# Shaping a minibinder against a putative 3-methyladenine DNA glycosylase

The target was a putative bacterial 3-methyladenine DNA glycosylase: MNLLSQDIFSLSTIDFAKRILGCSLIYENKEISLGGIITEVEAYTEEDPACHAYLGKKTKRNAPMFAKAGTIYMYMIYGMYYCLNIVTEEEGRGCAVLIRSIDPKYNIEIMQENRKLSSSKNISNGPGKLVQALSIPMSLNGQMFNESSLKILDAGGDVKEIESSSRIGIAKGKELPWRFVCRL

The starting binder had 72 residues: MTVEELLERLEKYLEKLKQEREQGQDTEEEEKAVRKFYEEVKELKAQGKINNEKDLAELPAKMLDEYDDYFQ

The predicted pose of the binder on its target:
Amino acid sequence: MNLLSQDIFSLSTIDFAKRILGCSLIYENKEISLGGIITEVEAYTEEDPACHAYLGKKTKRNAPMFAKAGTIYMYMIYGMYYCLNIVTEEEGRGCAVLIRSIDPKYNIEIMQENRKLSSSKNISNGPGKLVQALSIPMSLNGQMFNESSLKILDAGGDVKEIESSSRIGIAKGKELPWRFVCRL
Amino acid sequence: MTVEELLERLEKYLEKLKQEREQGQDTEEEEKAVRKFYEEVKELKAQGKINNEKDLAELPAKMLDEYDDYFQ
């Protein structure tokens, strides 16, 4: 198993975001692996007004963001969906990378069933979509990537081009080009 | 879950988002998306278009497809 090295989680938030494009995101239970290749991410740092931890503000929701690099940070949106983040930088800094899209690769039919879709389109091309597709439980919040059922593998696809742009769904910090998308 | 339970859950979530915004969180876009969804569910109920649990169970997936631009 080619797990992403722990040293990689300690990169700066922007470098880490770009580095995990093309890596495989895998949710494992005993007999089934669900997942795909990370193709879209967004970076959030304490200096960024769009970040949950802007100016180091700590809340019940964002407390995992201040843990060590590689911590799983999940939060509910819309009262029924979850977003998945990877905490970055040293403990005590509230920085993270949001995984926004994966290209589905493992047990795609099960991922489609988890999404309750009648077609194979749009399974995991959105942050709430991919968490639902993988059936990642909220109980992983605060645990560690690669030390839990949720793994990032340093293998998946050859990244040909990385494009940066404005992040989606934010009111402040729209000028920051911290959304990264790759082609495989 | 019933339509009434979904509407109540959305109302509670909107209040939570309002409190987070008052504490300085950037929730404005999410508040707009959730309120739009809330009003759409109310209209579907009033029109009788949510007739069974299957219709209701598919609404979250349809919301993600329609409102994806409002995710952070």

The site centered on the target's Met76 to Tyr81, a largely hydrophobic stretch touched by all three binder helices and the C-terminal tail. Around it lay the target's basic Arg61, Arg100 and Lys129 and its loop from Ile168 to Lys172. All structures and outcomes here were computed rather than measured.

## 1. M63Y/F71Y

The binder's Met63 and Phe71 both rested against target Tyr78. With M63Y/F71Y introduced, the predicted interaction stayed about the same, and the starting design remained the running best.

Both tyrosines kept that packing, and the backbone of binder Tyr71 hydrogen-bonded to target Arg100 instead of Tyr78. The added hydroxyls apparently offered no net advantage.

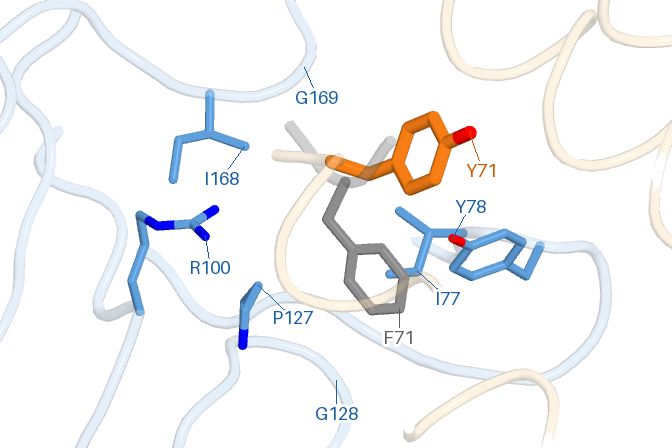
F71Y near target Ile77, Tyr78 and Arg100, with the old side chain gray, the new one orange and target residues blue. Only one of the repeated predictions is pictured each time, with dashes for its possible hydrogen bonds; only those that persist from model to model count as bonds in the text.

## 2. E29Y/D65F/D69I

Binder Glu29 lay along target Gly169 to Ala171, binder Asp65 formed salt bridges with target Arg115 and Lys129, and binder Asp69 grazed target Ile168. Given E29Y/D65F/D69I, the design was expected to fall short of the running best.

It could not be placed reliably on the target. Removing three carboxylates may have spoiled the match to a basic site, but no single swap could be blamed.

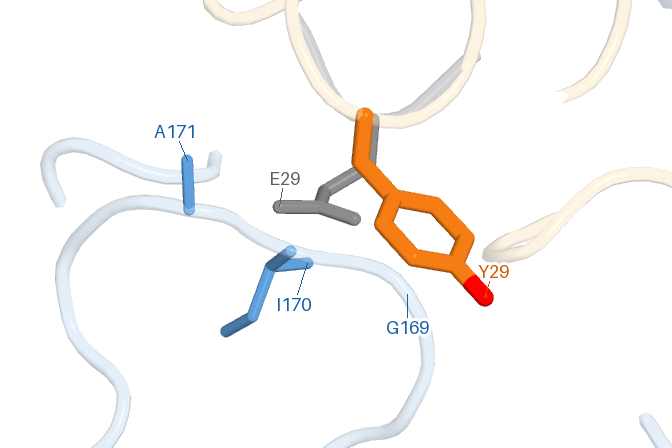
E29Y, overlaid on the earlier pose, beside target Gly169, Ile170 and Ala171.

## 3. R9K/P60K

Binder Arg9 hydrogen-bonded to the backbone of target Gly79, while binder Pro60 sat against target Met80 and Tyr81. R9K/P60K raised predicted affinity, and both swaps were carried forward.

Binder Lys9 preserved the bond, binder Lys60 still touched target Met80, and binder Tyr67 gained packing against target Tyr78. Replacing proline may have relaxed helix 3, although the swaps were not tested separately.

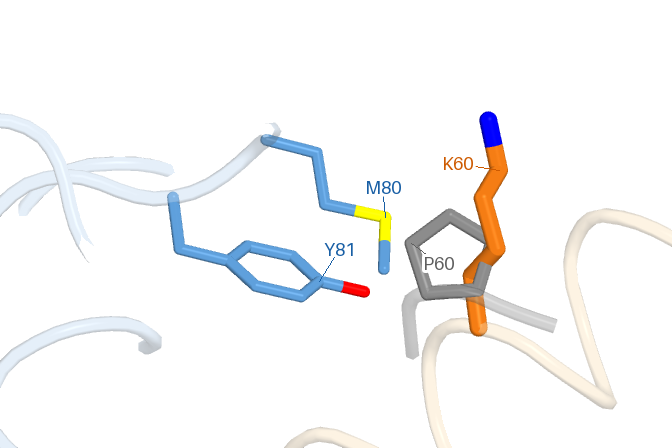
P60K beside target Met80 and Tyr81.

## 4. L64V

In helix 3, binder Leu64 nestled against target Tyr81, Gly128 and Lys129. With L64V included, the binder was predicted to underperform the running best.

Valine no longer reached target Gly128, and hydrogen bonds to target Arg61, Tyr78 and Tyr81 disappeared elsewhere. Being shorter and less suited to a helix, it probably seated the binder less well.

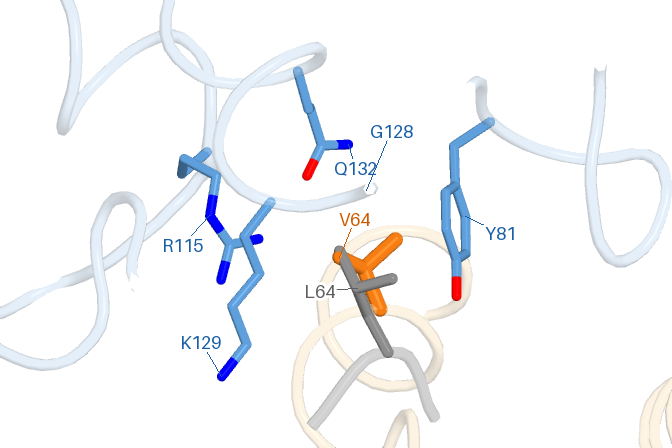
L64V among target Tyr81, Gly128 and Lys129.

## 5. Y70G

Tyr70, in the binder's tail, leaned on target Tyr78. Once Y70G was introduced, the modelled interaction strengthened, and this design became the running best.

The glycine backbone hydrogen-bonded to target Tyr75, and binder Asp68 gained a salt bridge with target Arg100, although binder Glu30 lost some packing. Glycine adopts backbone angles that other residues resist, which probably let the tail settle more favorably.

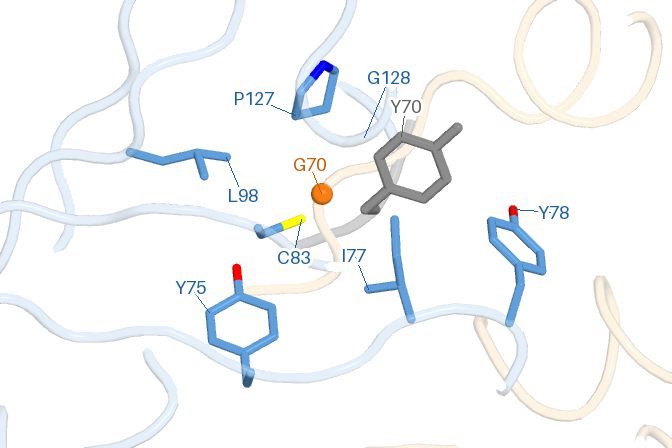
Y70G near target Tyr75, Ile77 and Tyr78.

## 6. L6I/Y13H/E30D

Binder Leu6 touched target Met80, binder Tyr13 covered target Met76 to Gly79, and binder Glu30 hydrogen-bonded to the backbone of target Tyr78. Given L6I/Y13H/E30D, binding was expected to fall far short of the running best.

No dependable pose emerged. The shorter aspartate may have failed to reach the target backbone, but the three effects could not be separated.

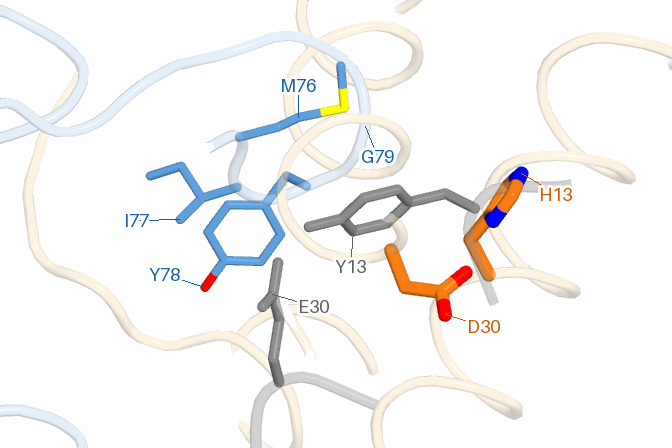
Y13H/E30D, overlaid on the earlier pose, along target Met76 to Gly79.

## 7. L6I/D65V/G70E

Binder Leu6 contacted target Met80, binder Asp65 paired with target Lys129, and the backbone of binder Gly70 bonded to target Tyr75. L6I/D65V/G70E sharply lowered predicted affinity.

The binder's Ile6 and Val65 made no lasting contact, its Glu70 only brushed the target, and its Asp68 lost hold of target Arg100. Lost salt bridges and a less pliable tail were both plausible causes.

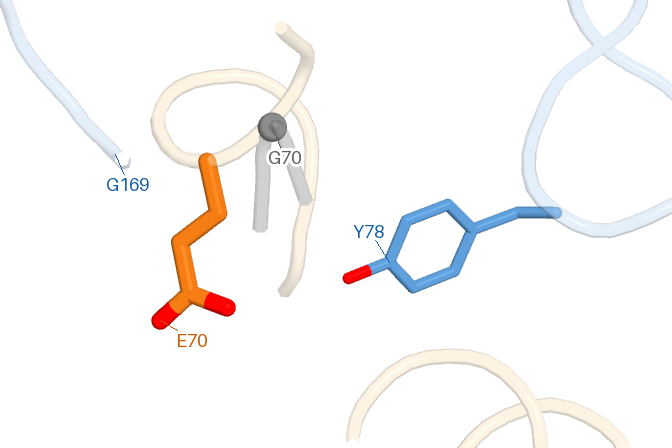
G70E near target Tyr78 and Gly169, with the old binder overlaid on the new pose.

## 8. K60D/Y67K

The backbone of binder Lys60 hydrogen-bonded to target Tyr81, and binder Tyr67 lay against target Tyr78. As long as K60D/Y67K was included, the binder was predicted to trail the running best.

Binder Asp60 added hydrogen bonds to target Tyr81 and Gln132, and binder Lys67 still touched target Tyr78. Contacts lost elsewhere, with target Thr59, Arg100 and Ala171, may have outweighed the local gains.

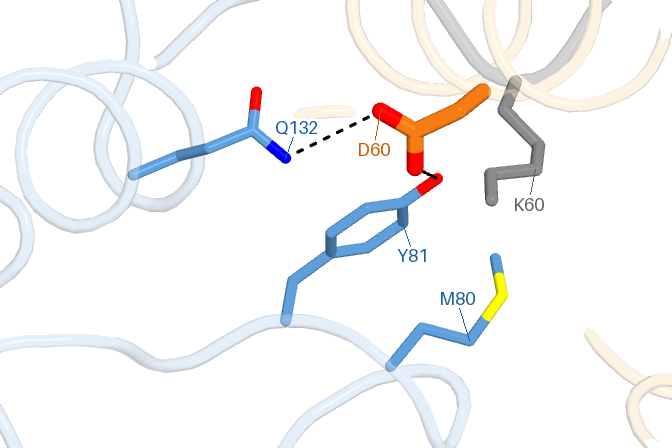
K60D beside target Met80, Tyr81 and Gln132.

## 9. E29L/K60M

In helix 2, binder Glu29 touched target Ala171, while binder Lys60 made its backbone bond to target Tyr81. Once E29L/K60M was introduced, the computed interaction strengthened, and both swaps were kept.

Binder Leu29 spread across target Gly169, Ile170 and Ala171, whereas binder Met60 only skimmed target Met80 and Tyr81. Leucine plausibly suited that nonpolar stretch better than a carboxylate, though either swap could have supplied the gain.

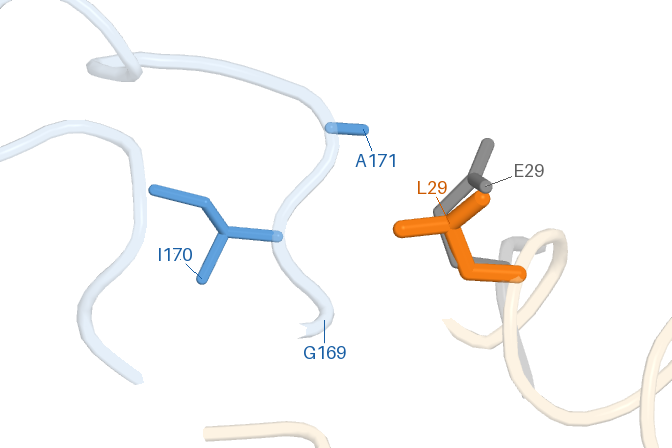
E29L against target Gly169, Ile170 and Ala171.

## 10. E20D/Q72R

Binder Glu20 lightly touched target Arg61. The binder's terminal Gln72 packed against target Tyr44 and His52 and hydrogen-bonded to target His52 and Asn85. Given E20D/Q72R, the design was expected to bind less well than the running best.

Binder Asp20 found no stable partner, and binder Arg72 moved to target Tyr75, Gly169 and Ile170. Arginine probably could not reproduce the amide's hydrogen bonding, although shortening the acid may also have mattered.

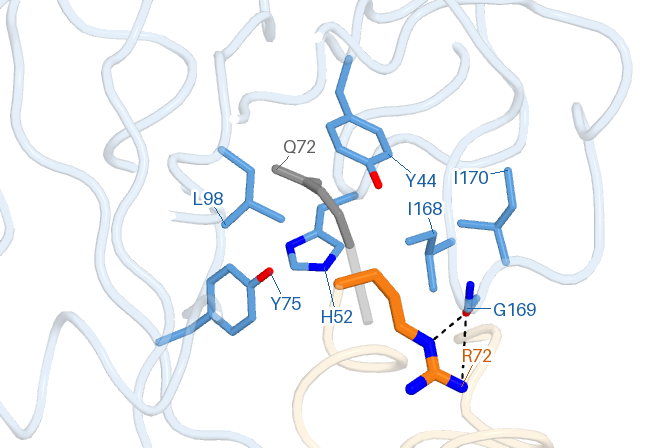
Q72R with target Tyr44, His52, Tyr75, Gly169 and Ile170.

## 11. D65Y/D69L/Q72T

Binder Asp65 paired with target Lys129, binder Asp69 touched target Gly169, and binder Gln72 engaged target Tyr44, His52 and Asn85. With D65Y/D69L/Q72T included, the binder was predicted to lag far behind the running best.

Its position on the target was too uncertain to assign contacts. Giving up a salt bridge and the terminal amide together offered a likely explanation.

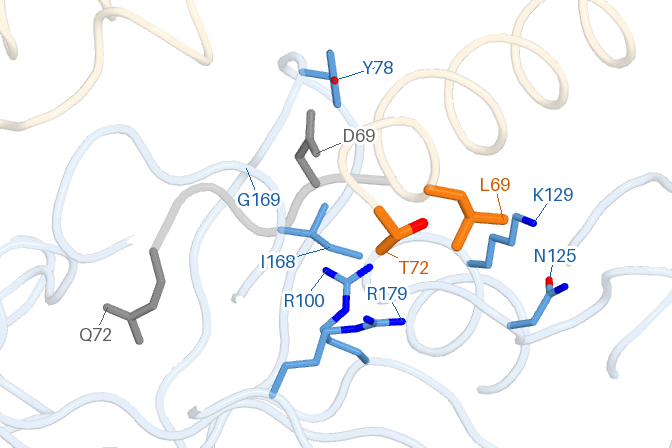
D69L/Q72T, overlaid on the earlier pose, near target Tyr78, Arg100, Lys129 and Gly169.

## 12. D68V

Binder Asp68 held target Arg100 through a salt bridge and a backbone hydrogen bond. Once D68V was introduced, the modelled interaction weakened greatly.

Valine lay against target Tyr78 and Tyr81 instead. Binder Asp69 took over the backbone bond, and binder Gly70 lost its bond to target Tyr75. This lone swap suggested that the charge pair positioned the tail in a way hydrophobic packing could not.

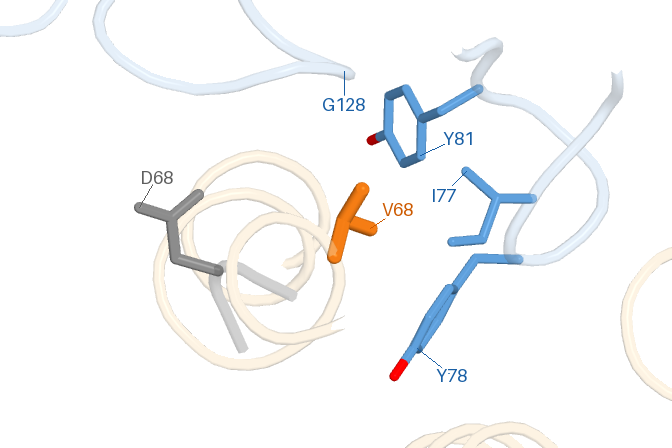
D68V near target Tyr78 and Tyr81, with the old binder overlaid on the new pose.

## 13. Y13H/Q19E/Y67H

Binder Tyr13 covered target Met76 to Gly79, binder Gln19 had no persistent contact, and binder Tyr67 rested on target Tyr78. Given Y13H/Q19E/Y67H, the design was expected to surpass the running best, and all three swaps were retained.

Binder His13 kept the packing without tyrosine's hydrogen bond, while binder His67 scarcely reached the target and Glu19 still made no lasting contact. Binder Glu20 gained hydrogen bonds to target Thr59 and the backbone of target Arg61. Smaller rings may have let helix 1 reseat, though no swap was isolated. Y13H, also present in design 6, was evidently tolerable in this setting.

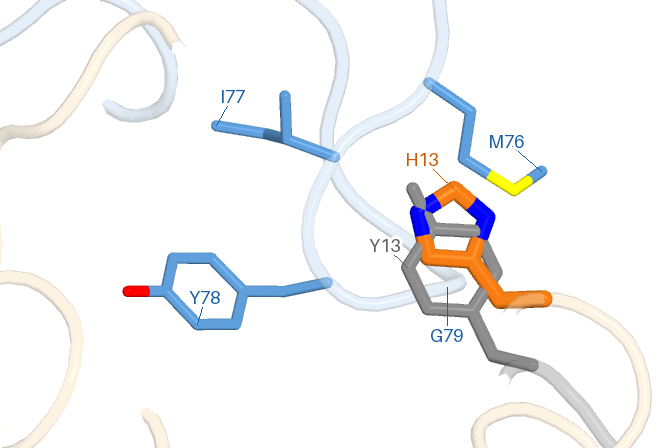
Y13H along target Met76, Ile77, Tyr78 and Gly79.

## 14. E20I/M60K

Binder Glu20 now bonded to target Thr59 and Arg61, and binder Met60 lay against target Met80 and Tyr81. E20I/M60K lowered predicted affinity by a wide margin.

The binder shifted, its Ile20 found no steady partner, and its His13 left target Met76 and Ile77. Lysine had served at binder position 60 before, so the missing glutamate was the likelier cause.

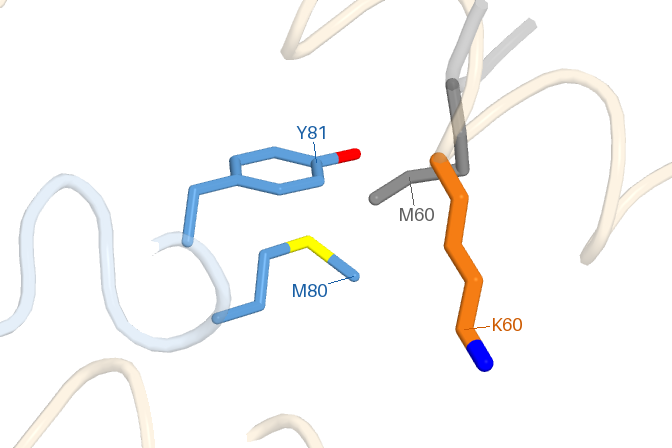
M60K beside target Met80 and Tyr81.

## 15. E20I

Here binder Glu20, linking helix 1 to target Thr59 and Arg61, was changed alone. With E20I included, the binder was predicted to underperform the running best severely.

No trustworthy pose was found. This swap was thus enough for a large predicted loss, probably because an isoleucine side chain cannot hydrogen-bond to this polar patch.

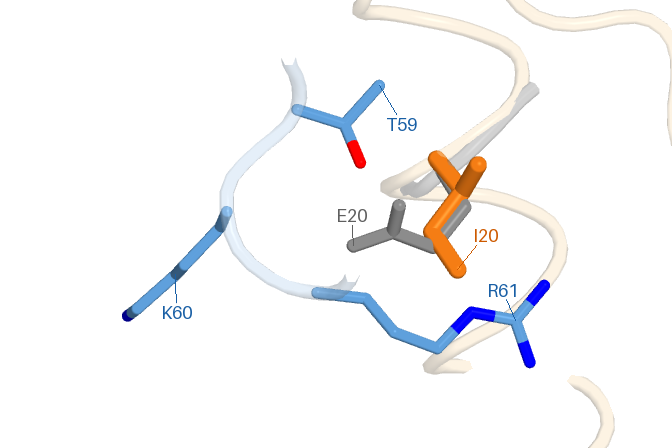
E20I, overlaid on the earlier pose, beside target Thr59, Lys60 and Arg61.

## The overall best

Design 13 was the overall best, with predicted binding far better than at the start. It carried R9K/Y13H/Q19E/E29L/P60M/Y67H/Y70G: MTVEELLEKLEKHLEKLKEEREQGQDTELEEKAVRKFYEEVKELKAQGKINNEKDLAELMAKMLDEHDDGFQ

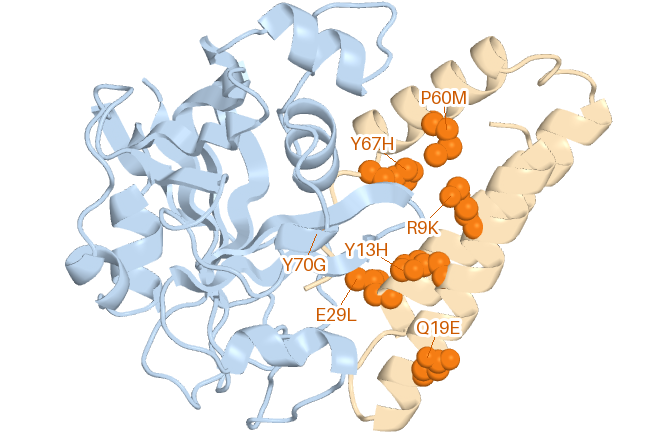
The final complex, with the target pale blue, the binder pale orange and side chains that differ from the start as orange spheres.

## What this target wants from a binder

The predictions favored a packed center flanked by acidic anchors. Single swaps gave the firmest evidence: binder Glu20 for target Thr59 and Arg61, binder Asp68 for target Arg100, the reach of binder Leu64 beside target Tyr81, and a flexible binder Gly70 near target Tyr75.

Combined swaps gave softer support to binder Asp65 opposite target Lys129 and binder Gln72 at target His52 and Asn85. The best design also placed a histidine ring at binder position 13 over target Met76 to Gly79, binder Glu30 at the backbone of target Tyr78, binder Leu29 against target Gly169 and Ile170, and binder Met60 against target Met80 and Tyr81.

The predictions disfavored hydrophobic replacements for the acids at binder positions 20, 65 and 68, valine at 64, and swaps that disturbed the tail's hydrogen bonds. Trading an acid for a hydrophobic residue accompanied a gain only at binder position 29, where the target offered a nonpolar surface.